# Shaping an antibody to an AtuA-like ferredoxin-fold protein

How can a binder cover a surface where greasy and charged groups lie side by side? The site on this AtuA-like ferredoxin-fold domain-containing protein from Pseudomonadota mixed alanines, leucines, prolines and tyrosines with glutamates and arginines. Burying nonpolar groups releases water favorably, but burying polar ones is costly unless they find new partners.

The structures and binding effects described here were computed, and however plausible, they remain predictions.

Target sequence: MKLRLSQIAHARSGDKADRADIGLFAWGEAGYAALLEAVTPQRVADHFAHLLGGNEATRVERYPLPNILALKFVLNGALSGGAAHSLRSDNLGKTIAAQLLRMEVELSEDLASKLLDEARRATEAM

Starting antibody Fv: VH: EVQLVESGGGLVQPGGSLRLSCAASGFTFDDYAMHWVRQAPGKGLEWVASIIAVIDYISYADSVKGRFTISADTSKNTAYLQMNSLRAEDTAVYYCARSPVLGGDSDRSGSYLRLDYWGQGTLVTVSS VL: DIQMTQSPSSLSASVGDRVTITCRASQSIIKWLAWYQQKPGKAPKLLIYSASSLQSGVPSRFSGSRSGTDFTLTISSLQPEDFATYYCQQQLSNSFTFGQGTKVEIK

Folding the sequences together gives this model.
């Protein structure tokens, strides 16, 4: 079953100097476990290949942050400082989190149902 | 060659303090998370604390939160564990260990959570 | 908290035996489980990560598998240097909970 990340997670762009970063947040532990498996550095590099000028996984750092159920991605790698500067532009920086959430992931039907319920419960409690 | 060398263990009274050090060499320190794991005599393993210094990410086990502080000095490739308000149940061998945080080409599983190298451990004894 | 239950707590085996150790998670952790070996007076050594990935330098007689929340470490032909205590560790939540350990002894 294919789901968009926006259906099971939320994201925001960070504002670190010299780097573009994206926080991808699960709504619960089950979602976090699934994101950790599905949203790899290679998947992110492929997804942003048009911005990075290539899709080498070494352009993407991933930091699991289990205490806040999040994955932090830093987009850099073989692109020069100019490309990193471009990714930090005000307009591009604000949209990369939304672009990440458009990524589709393949999940078993049971897991997909569990994560959709998790997201629904979390957003209704807000 | 990869090395992790713990130091600073010893005998301390309940309520006392102790500071452990983990000197790292043979790898790029900023590419790894550093962890403290302890083992009480005759018991199993218990995770204590973790730090990813390059992004200022820190986490603690509930059993030590508020009493222990993990830190790192990236210029010295050294992690530290400041232990305050020590109790008898804190008596253990304290290991430092590393895990890779850059999962680019490594195994594609994206698991930085593997403790792929451990130091020799340093004994902390808390007794009257 | 995610609890990790290992079984058995100990076992006796002979060199050449096939040994199987099981670890059960109290909830789904997907594949996020590691196996460690520890000999007396020594630090633990990583054997398997992400349920089934073999750590570099670990002999191929070690393997790991997963079925739902049940994880298995298998030693296909036990060697003299394999007598040790084995721990699983969930690699998902902040607690990084270890199993209580399985001691493998000479029969």
């Amino acid at each position: 079953m294919k789901l968009r990340l926006s259906q099971i997670a939320h994201a925001r762009s960070g504002d670190k100097a010299d780097r573009a970063d994206i926080g991808l947040f699960a709504w619960g532990e089950a979602g976090y476990a699934a994101l950790l498996e599905a949203v790899t550095p290679q998947r992110v590099a492929d997804h942003f290949a048009h911005l990075l000028g290539g899709n080498e996984a070494t352009r993407v750092e991933r930091y699991p942050l289990p205490n806040i159920l999040a994955l932090k991605f830093v987009l850099n790698g073989a692109l020069s400082g100019g490309a990193a500067h471009s990714l930090r532009s005000d307009n591009l920086g604000k949209t990369i989190a939304a672009q990440l959430l458009r990524m589709e992931v393949e999940l078993s039907e049971d897991l997909a149902s569990k994560l959709l319920d998790e997201a629904r419960r979390a957003t209704e409690a807000m | 060659e990869v090395q992790l060398v713990e130091s600073g263990g010893g005998l301390v009274q309940p309520g006392g303090s102790l500071r452990l050090s983990c000197a790292a060499s043979g790898f790029t320190f900023d590419d790894y998370a550093m962890h403290w794991v302890r083992q009480a005599p005759g018991k199993g393993l218990e995770w204590v604390a973790s730090i990813i210094a390059v992004i200022d990410y820190i986490s603690y086990a509930d059993s030590v939160k508020g009493r222990f502080t993990i830190s790192a000095d990236t210029s010295k490739n050294t992690a530290y564990l400041q232990m305050n308000s020590l109790r008898a149940e804190d008596t253990a061998v304290y290991y430092c260990a590393r895990s890779p945080v850059l999962g680019g080409d490594s195994d594609r599983s994206g698991s930085y959570l593997r403790l792929d190298y451990w130091g020799q451990g340093t004994l902390v004894t808390v007794s009257s | 908290d995610i609890q990790m239950t290992q079984s058995p707590s100990s076992l006796s085996a002979s060199v050449g035996d096939r040994v199987t150790i099981t670890c059960r998670a109290s909830q789904s952790i997907i594949k996020w489980l590691a196996w460690y070996q520890q000999k007396p007076g020594k630090a633990p050594k990583l054997l398997i990560y992400s349920a089934s990935s073999l750590q570099s330098g670990v002999p191929s007689r070690f393997s790991g598998s997963r079925s739902g929340t049940d994880f298995t470490l298998t030693i296909s032909s036990l060697q003299p240097e394999d007598f040790a205590t084995y721990y699983c560790q969930q690699q998902l939540s902040n607690s990084f909970t270890f199993g209580q350990g399985t001691k493998v002894e000479i029969k």

Numbering runs sequentially along each chain. Antibody residues carry a VH or VL label.

At the start, VH I52, V54, I55 and V101 surrounded target Y63 on a strand, while VH Y57 reached the loop at target P66 and N67. VL I30, W32 and L92 covered the helical stretch around target A33.

## 1. VL L92F and VL S93G

Of the two, the starting design and the VL L92F/S93G variant, neither was predicted to be the better binder. VL L92 had rested against target Y32 and A33, whereas phenylalanine found no lasting contact. VL S93 had grazed target E29 and P66, and glycine grazed N67 instead. The antibody also sat differently, which may have offset the lost packing. Neither substitution was kept.

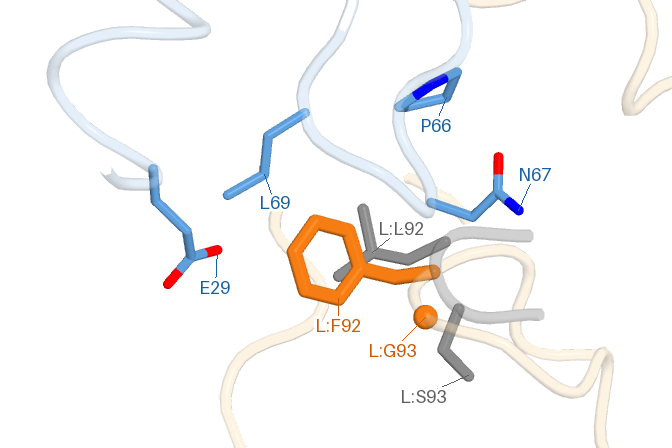
VL L92F and S93G near target E29, P66, N67 and L69, with the old binder laid onto the new pose (old side chains gray, new ones orange, target blue). Each close-up shows one of several predicted models, with close polar atoms joined by dashes; a bond that most other predictions lack is treated as absent in the text.

## 2. VH Y57I and VL S93P

According to the prediction, VH Y57I with VL S93P made the binder far worse at holding the target. No reliable binding arrangement emerged. VH Y57 had lain along target L65, P66 and N67, hydrogen-bonding to N67 through its backbone and side chain. Isoleucine has no polar tip for such bonds, while proline could have constrained CDR-L3. Either might explain the loss, and both were dropped.

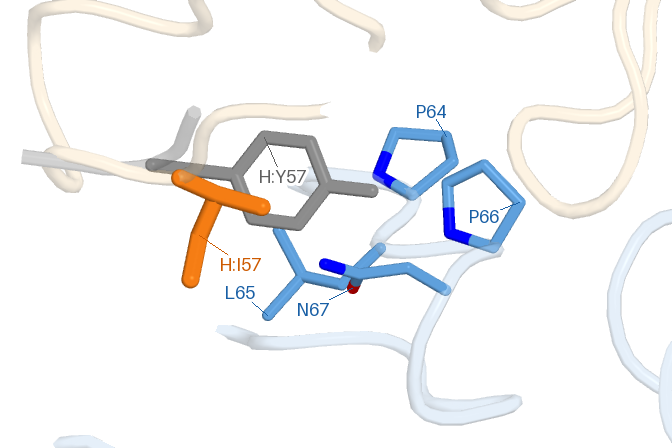
VH Y57I beside target P64, L65, P66 and N67, with the variant laid onto the earlier pose.

## 3. VH V101D and VL Q27H

The VH V101D/VL Q27H variant showed much poorer predicted binding and was discarded. It could not be placed on the target with confidence. VH V101 had touched target Y63, and VL Q27 had hydrogen-bonded to target E29. Burying aspartate against an aromatic ring would probably be expensive, although histidine may also have disrupted the bond to E29.

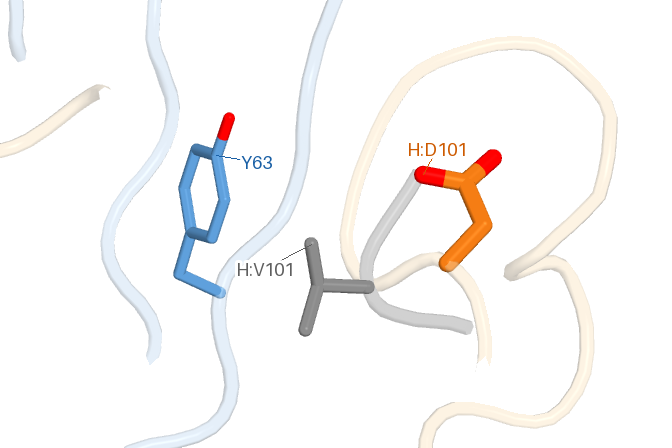
VH V101D beside target Y63.

## 4. VH I52V and VL L92F

Versus the best design so far, still the original, the VH I52V/VL L92F variant was probably a far weaker binder. Its position on the target was uncertain. Valine shortened a side chain that had reached target Y63, and phenylalanine enlarged one facing target Y32 and A33. Candidate 1 had tolerated VL L92F, casting some suspicion on VH I52V, but the accompanying glycine there clouded the comparison. Neither was retained.

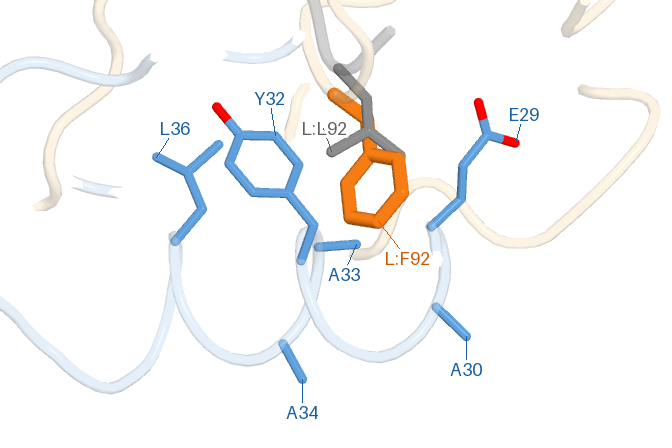
VL L92F near target E29, A30, Y32, A33, A34 and L36, with the variant laid onto the earlier pose.

## 5. VH Y57W and VH Y112W

Of the two, the best design so far and the VH Y57W/Y112W variant, the former was the better predicted binder by a wide margin, and it stayed. The variant yielded no trustworthy complex. VH Y57 had bonded to target N67, and VH Y112 had leaned on target P64. Tryptophan is bulkier and lacks tyrosine's hydroxyl, so crowding or lost hydrogen bonds could have been responsible.

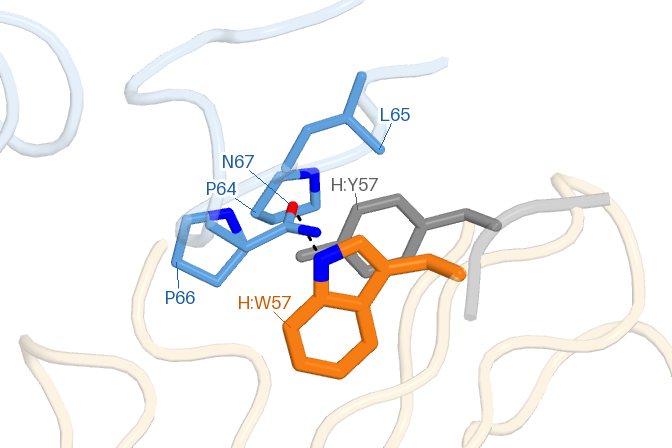
VH Y57W beside target P64, L65, P66 and N67.

## 6. VH G103V and VH Y112W

According to the prediction, VH G103V with VH Y112W left the binder much worse at holding the target, so both were rejected. Again the placement was unreliable. VH G103 had made no consistent contact, but branched valine might have restricted CDR-H3. Tryptophan at VH 112 had now appeared in two large losses, suggesting a poor fit by target P64, though it was never tried alone.

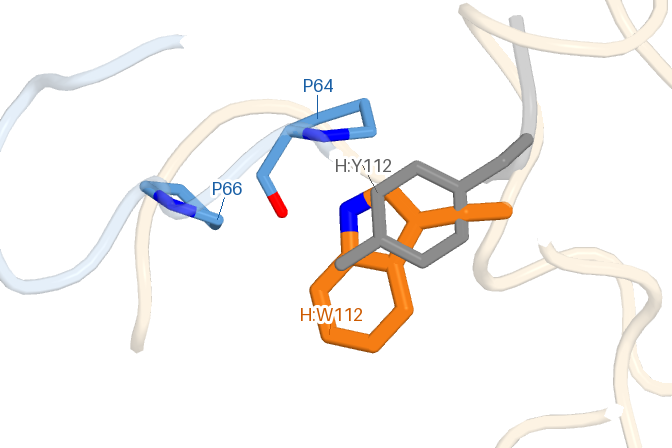
VH Y112W beside target P64 and P66.

## 7. VH Y112F and VL W32Y

The VH Y112F/VL W32Y variant showed better predicted binding and became the best design so far. At VH 112, contact moved from target P64 to P66, whose nonpolar ring suits phenylalanine. VL Y32 gave up tryptophan's packing and backbone hydrogen bond with target A33, kept its contacts with L36 and E37, and added a hydrogen bond to E37.

Elsewhere, VH R108 formed a salt bridge with target E61 and a backbone bond with R62, and VH S59 met target N67. VH I52 and V54 left target Y63, and VH Y57 left target P66. With so much rearranged, neither substitution could take sole credit.

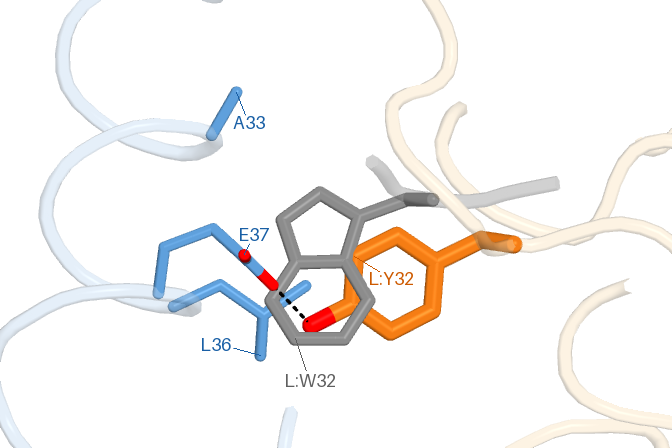
VL W32Y beside target A33, L36 and E37.

## 8. VL Y32V

Versus the best design so far, the VL Y32V variant was probably the weaker binder. Tyrosine had covered target L36 and bonded to E37, while valine only brushed L36. VH R108 also lost its bonds to target E61 and R62, and VH S109 lost contact with target P41. The position apparently needed reach and a hydrogen-bond donor, so tyrosine stayed.

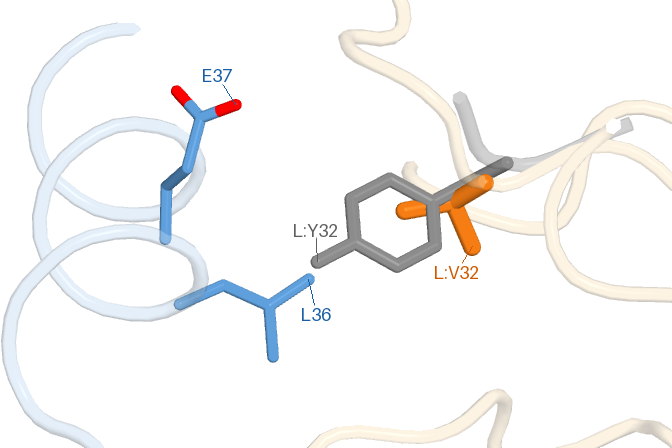
VL Y32V beside target L36 and E37.

## 9. VH I55V

Of the two, the best design so far and the VH I55V variant, neither came out ahead in predicted binding. Valine preserved the contact with target Y63 and also touched K72, while VH V54 returned to Y63. Either branched nonpolar side chain seemed adequate here, and isoleucine was retained.

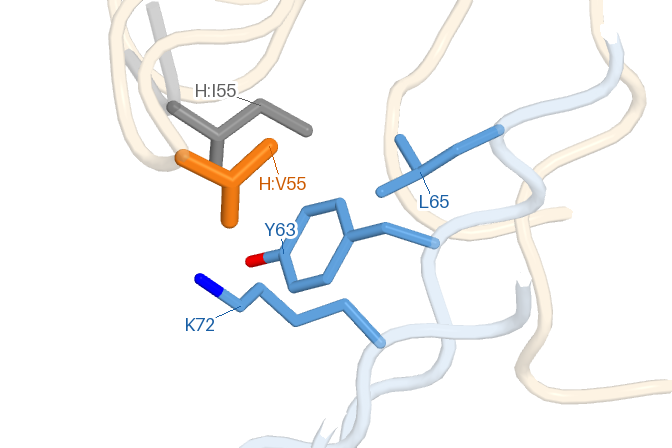
VH I55V beside target Y63, L65 and K72.

## 10. VH G103E

According to the prediction, VH G103E made the binder better at holding the target, and it was carried forward. Neither glycine nor glutamate kept any regular contact with the target, so the contacts did not explain the gain. A change in the preferred shape of CDR-H3 was one possibility.

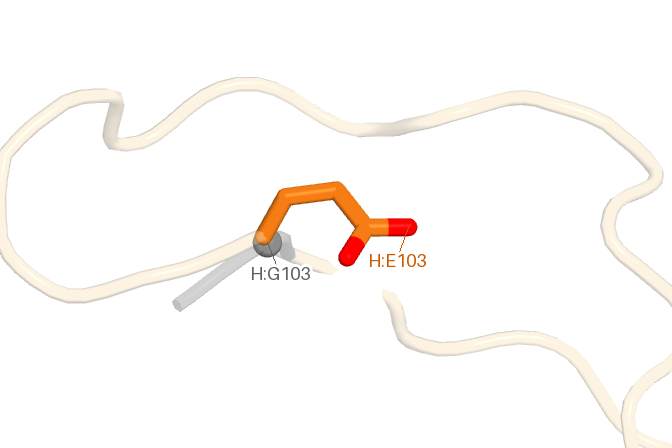
VH G103E, with no target residue close enough to be drawn.

## 11. VH G110Y and VL N94D

The VH G110Y/VL N94D variant showed far poorer predicted binding and was set aside. VH G110 had shared a backbone hydrogen bond with target R62, whereas tyrosine lay against P64 instead. Aspartate at VL 94 kept asparagine's contacts with target P66 and N67 but introduced a charge.

VH I52 regained target Y63, yet VH Y57 lost its bond to the backbone of target N67, VH S59 left N67, and VH R108 left target T58. New packing apparently failed to repay these losses, whichever substitution caused them.

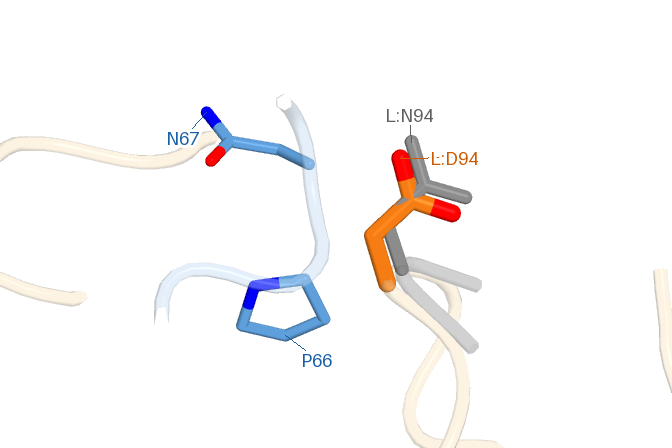
VL N94D beside target P66 and N67.

## 12. VH L102I and VH R108I

Versus the best design so far, the VH L102I/R108I variant was expected to be much the weaker binder. VH L102 had spanned target E61 and Y63, but isoleucine reached only E61. At VH 108, arginine's contact with target T58 and backbone bond to R62 vanished, and VH S109 and G110 also let go of R62. Isoleucine branches close to the backbone, so either substitution might have bent CDR-H3 away from the strand. Neither was kept.

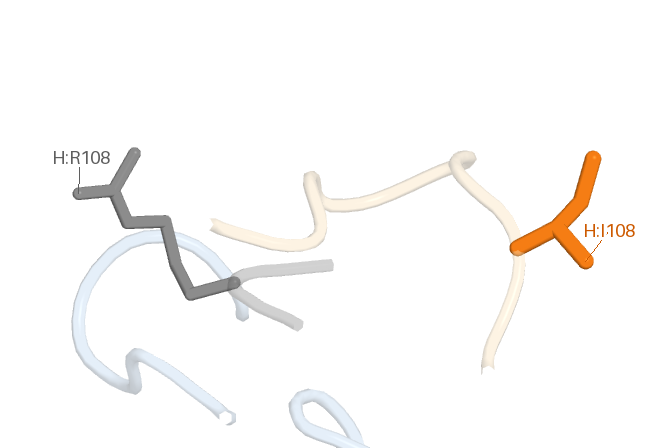
VH R108I, with the old binder laid onto the new pose and no target residue close enough to be drawn.

## 13. VH Y57Q

Of the two, the best design so far and the VH Y57Q variant, the former was predicted to bind better and was retained. Glutamine still touched target L65 but lost the packing and hydrogen bonds with N67. Polarity alone therefore seemed insufficient. Together with the isoleucine and tryptophan candidates, this suggested that tyrosine's ring held its hydroxyl at just the distance needed.

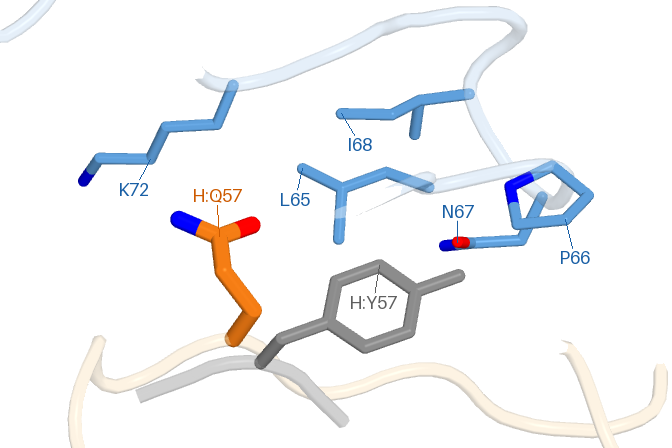
VH Y57Q near target L65, P66, N67, I68 and K72.

## 14. VH V101A and VH L102F

According to the prediction, VH V101A with VH L102F improved the binder's hold on the target, and both were adopted. Alanine only skimmed target Y63, which valine had pressed against. Phenylalanine, like leucine, spanned target E61 and Y63, but offered a broader face. Shrinking one residue may have made room for its neighbor, though the two were not tested separately.

VH I52 returned to target Y63, and VH E103 now formed a salt bridge and a backbone hydrogen bond with target R62. VH R108 and S109 gave up their bonds to R62, and VH R108 left target T58.

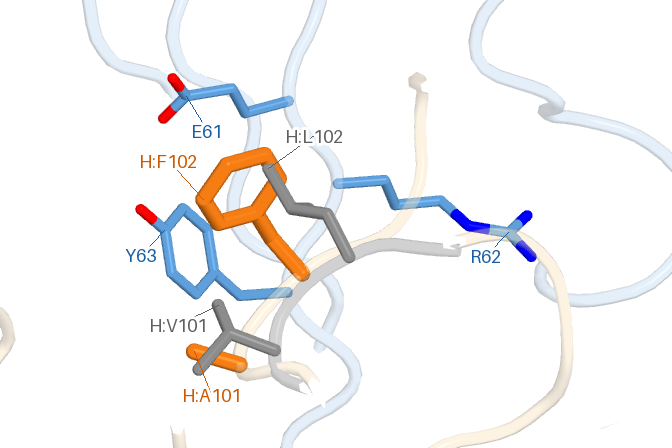
VH L102F and V101A beside target E61, R62 and Y63.

## 15. VL K31R

The VL K31R variant showed essentially unchanged predicted binding, so lysine stayed. Lysine had only fleetingly met target E37, while arginine formed a salt bridge with it. The energy gained from an exposed ion pair may have been cancelled by the cost of shedding water and ordering a flexible side chain.

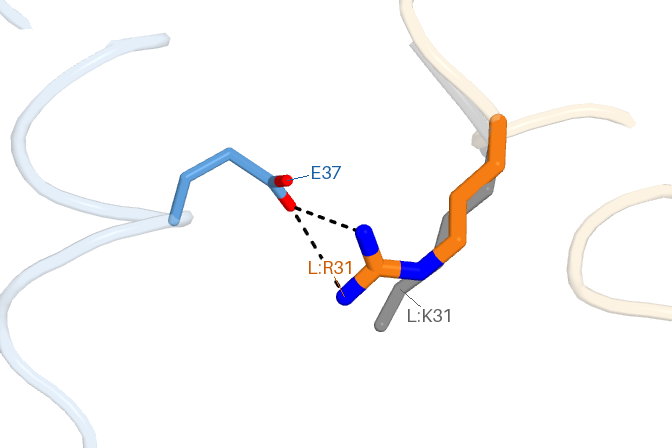
VL K31R beside target E37.

## What this target wants from a binder

The best design overall was candidate 14, carrying VH V101A, L102F, G103E and Y112F with VL W32Y. It was predicted to bind far better than the start, through a confidently modelled interface.

Final sequence: VH: EVQLVESGGGLVQPGGSLRLSCAASGFTFDDYAMHWVRQAPGKGLEWVASIIAVIDYISYADSVKGRFTISADTSKNTAYLQMNSLRAEDTAVYYCARSPAFEGDSDRSGSFLRLDYWGQGTLVTVSS VL: DIQMTQSPSSLSASVGDRVTITCRASQSIIKYLAWYQQKPGKAPKLLIYSASSLQSGVPSRFSGSRSGTDFTLTISSLQPEDFATYYCQQQLSNSFTFGQGTKVEIK

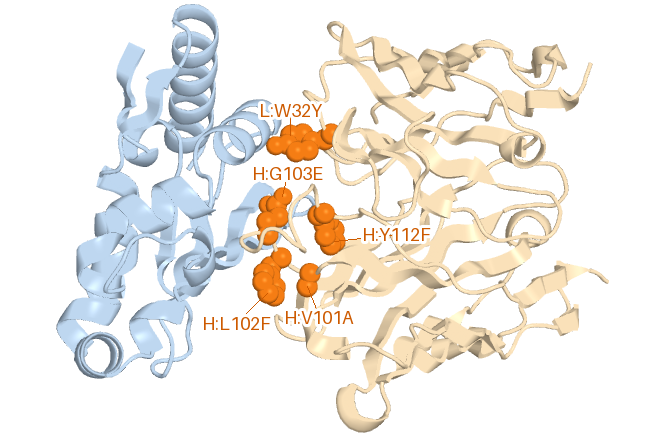
The whole final complex, with the target pale blue, the binder pale orange and side chains that differ from the start as orange spheres.

Along the target strand, the predictions favored nonpolar cover for Y63, supplied by VH I52, I55 and F102 with a small neighbor at VH 101. They also favored a CDR-H3 backbone bond to target R62, finally provided by VH E103 along with a salt bridge.

At the target loop, they favored tyrosine at VH 57 for hydrogen bonding to N67, supported by VH I58 and S59 and VL N94. VH F112 covered target P64 and P66, with VL F96 also against P66. On the helix, they favored tyrosine at VL 32 to reach target L36 and E37, flanked by the aliphatic VL I30 and L92.

The clearest things to avoid were glutamine at VH 57 and valine at VL 32, each predicted to weaken binding on its own. Evidence from paired substitutions also cautioned against tryptophan at VH 112, charge at VH 101, and changes that pulled CDR-H3 off target R62. An added salt bridge to target E37 brought no predicted benefit.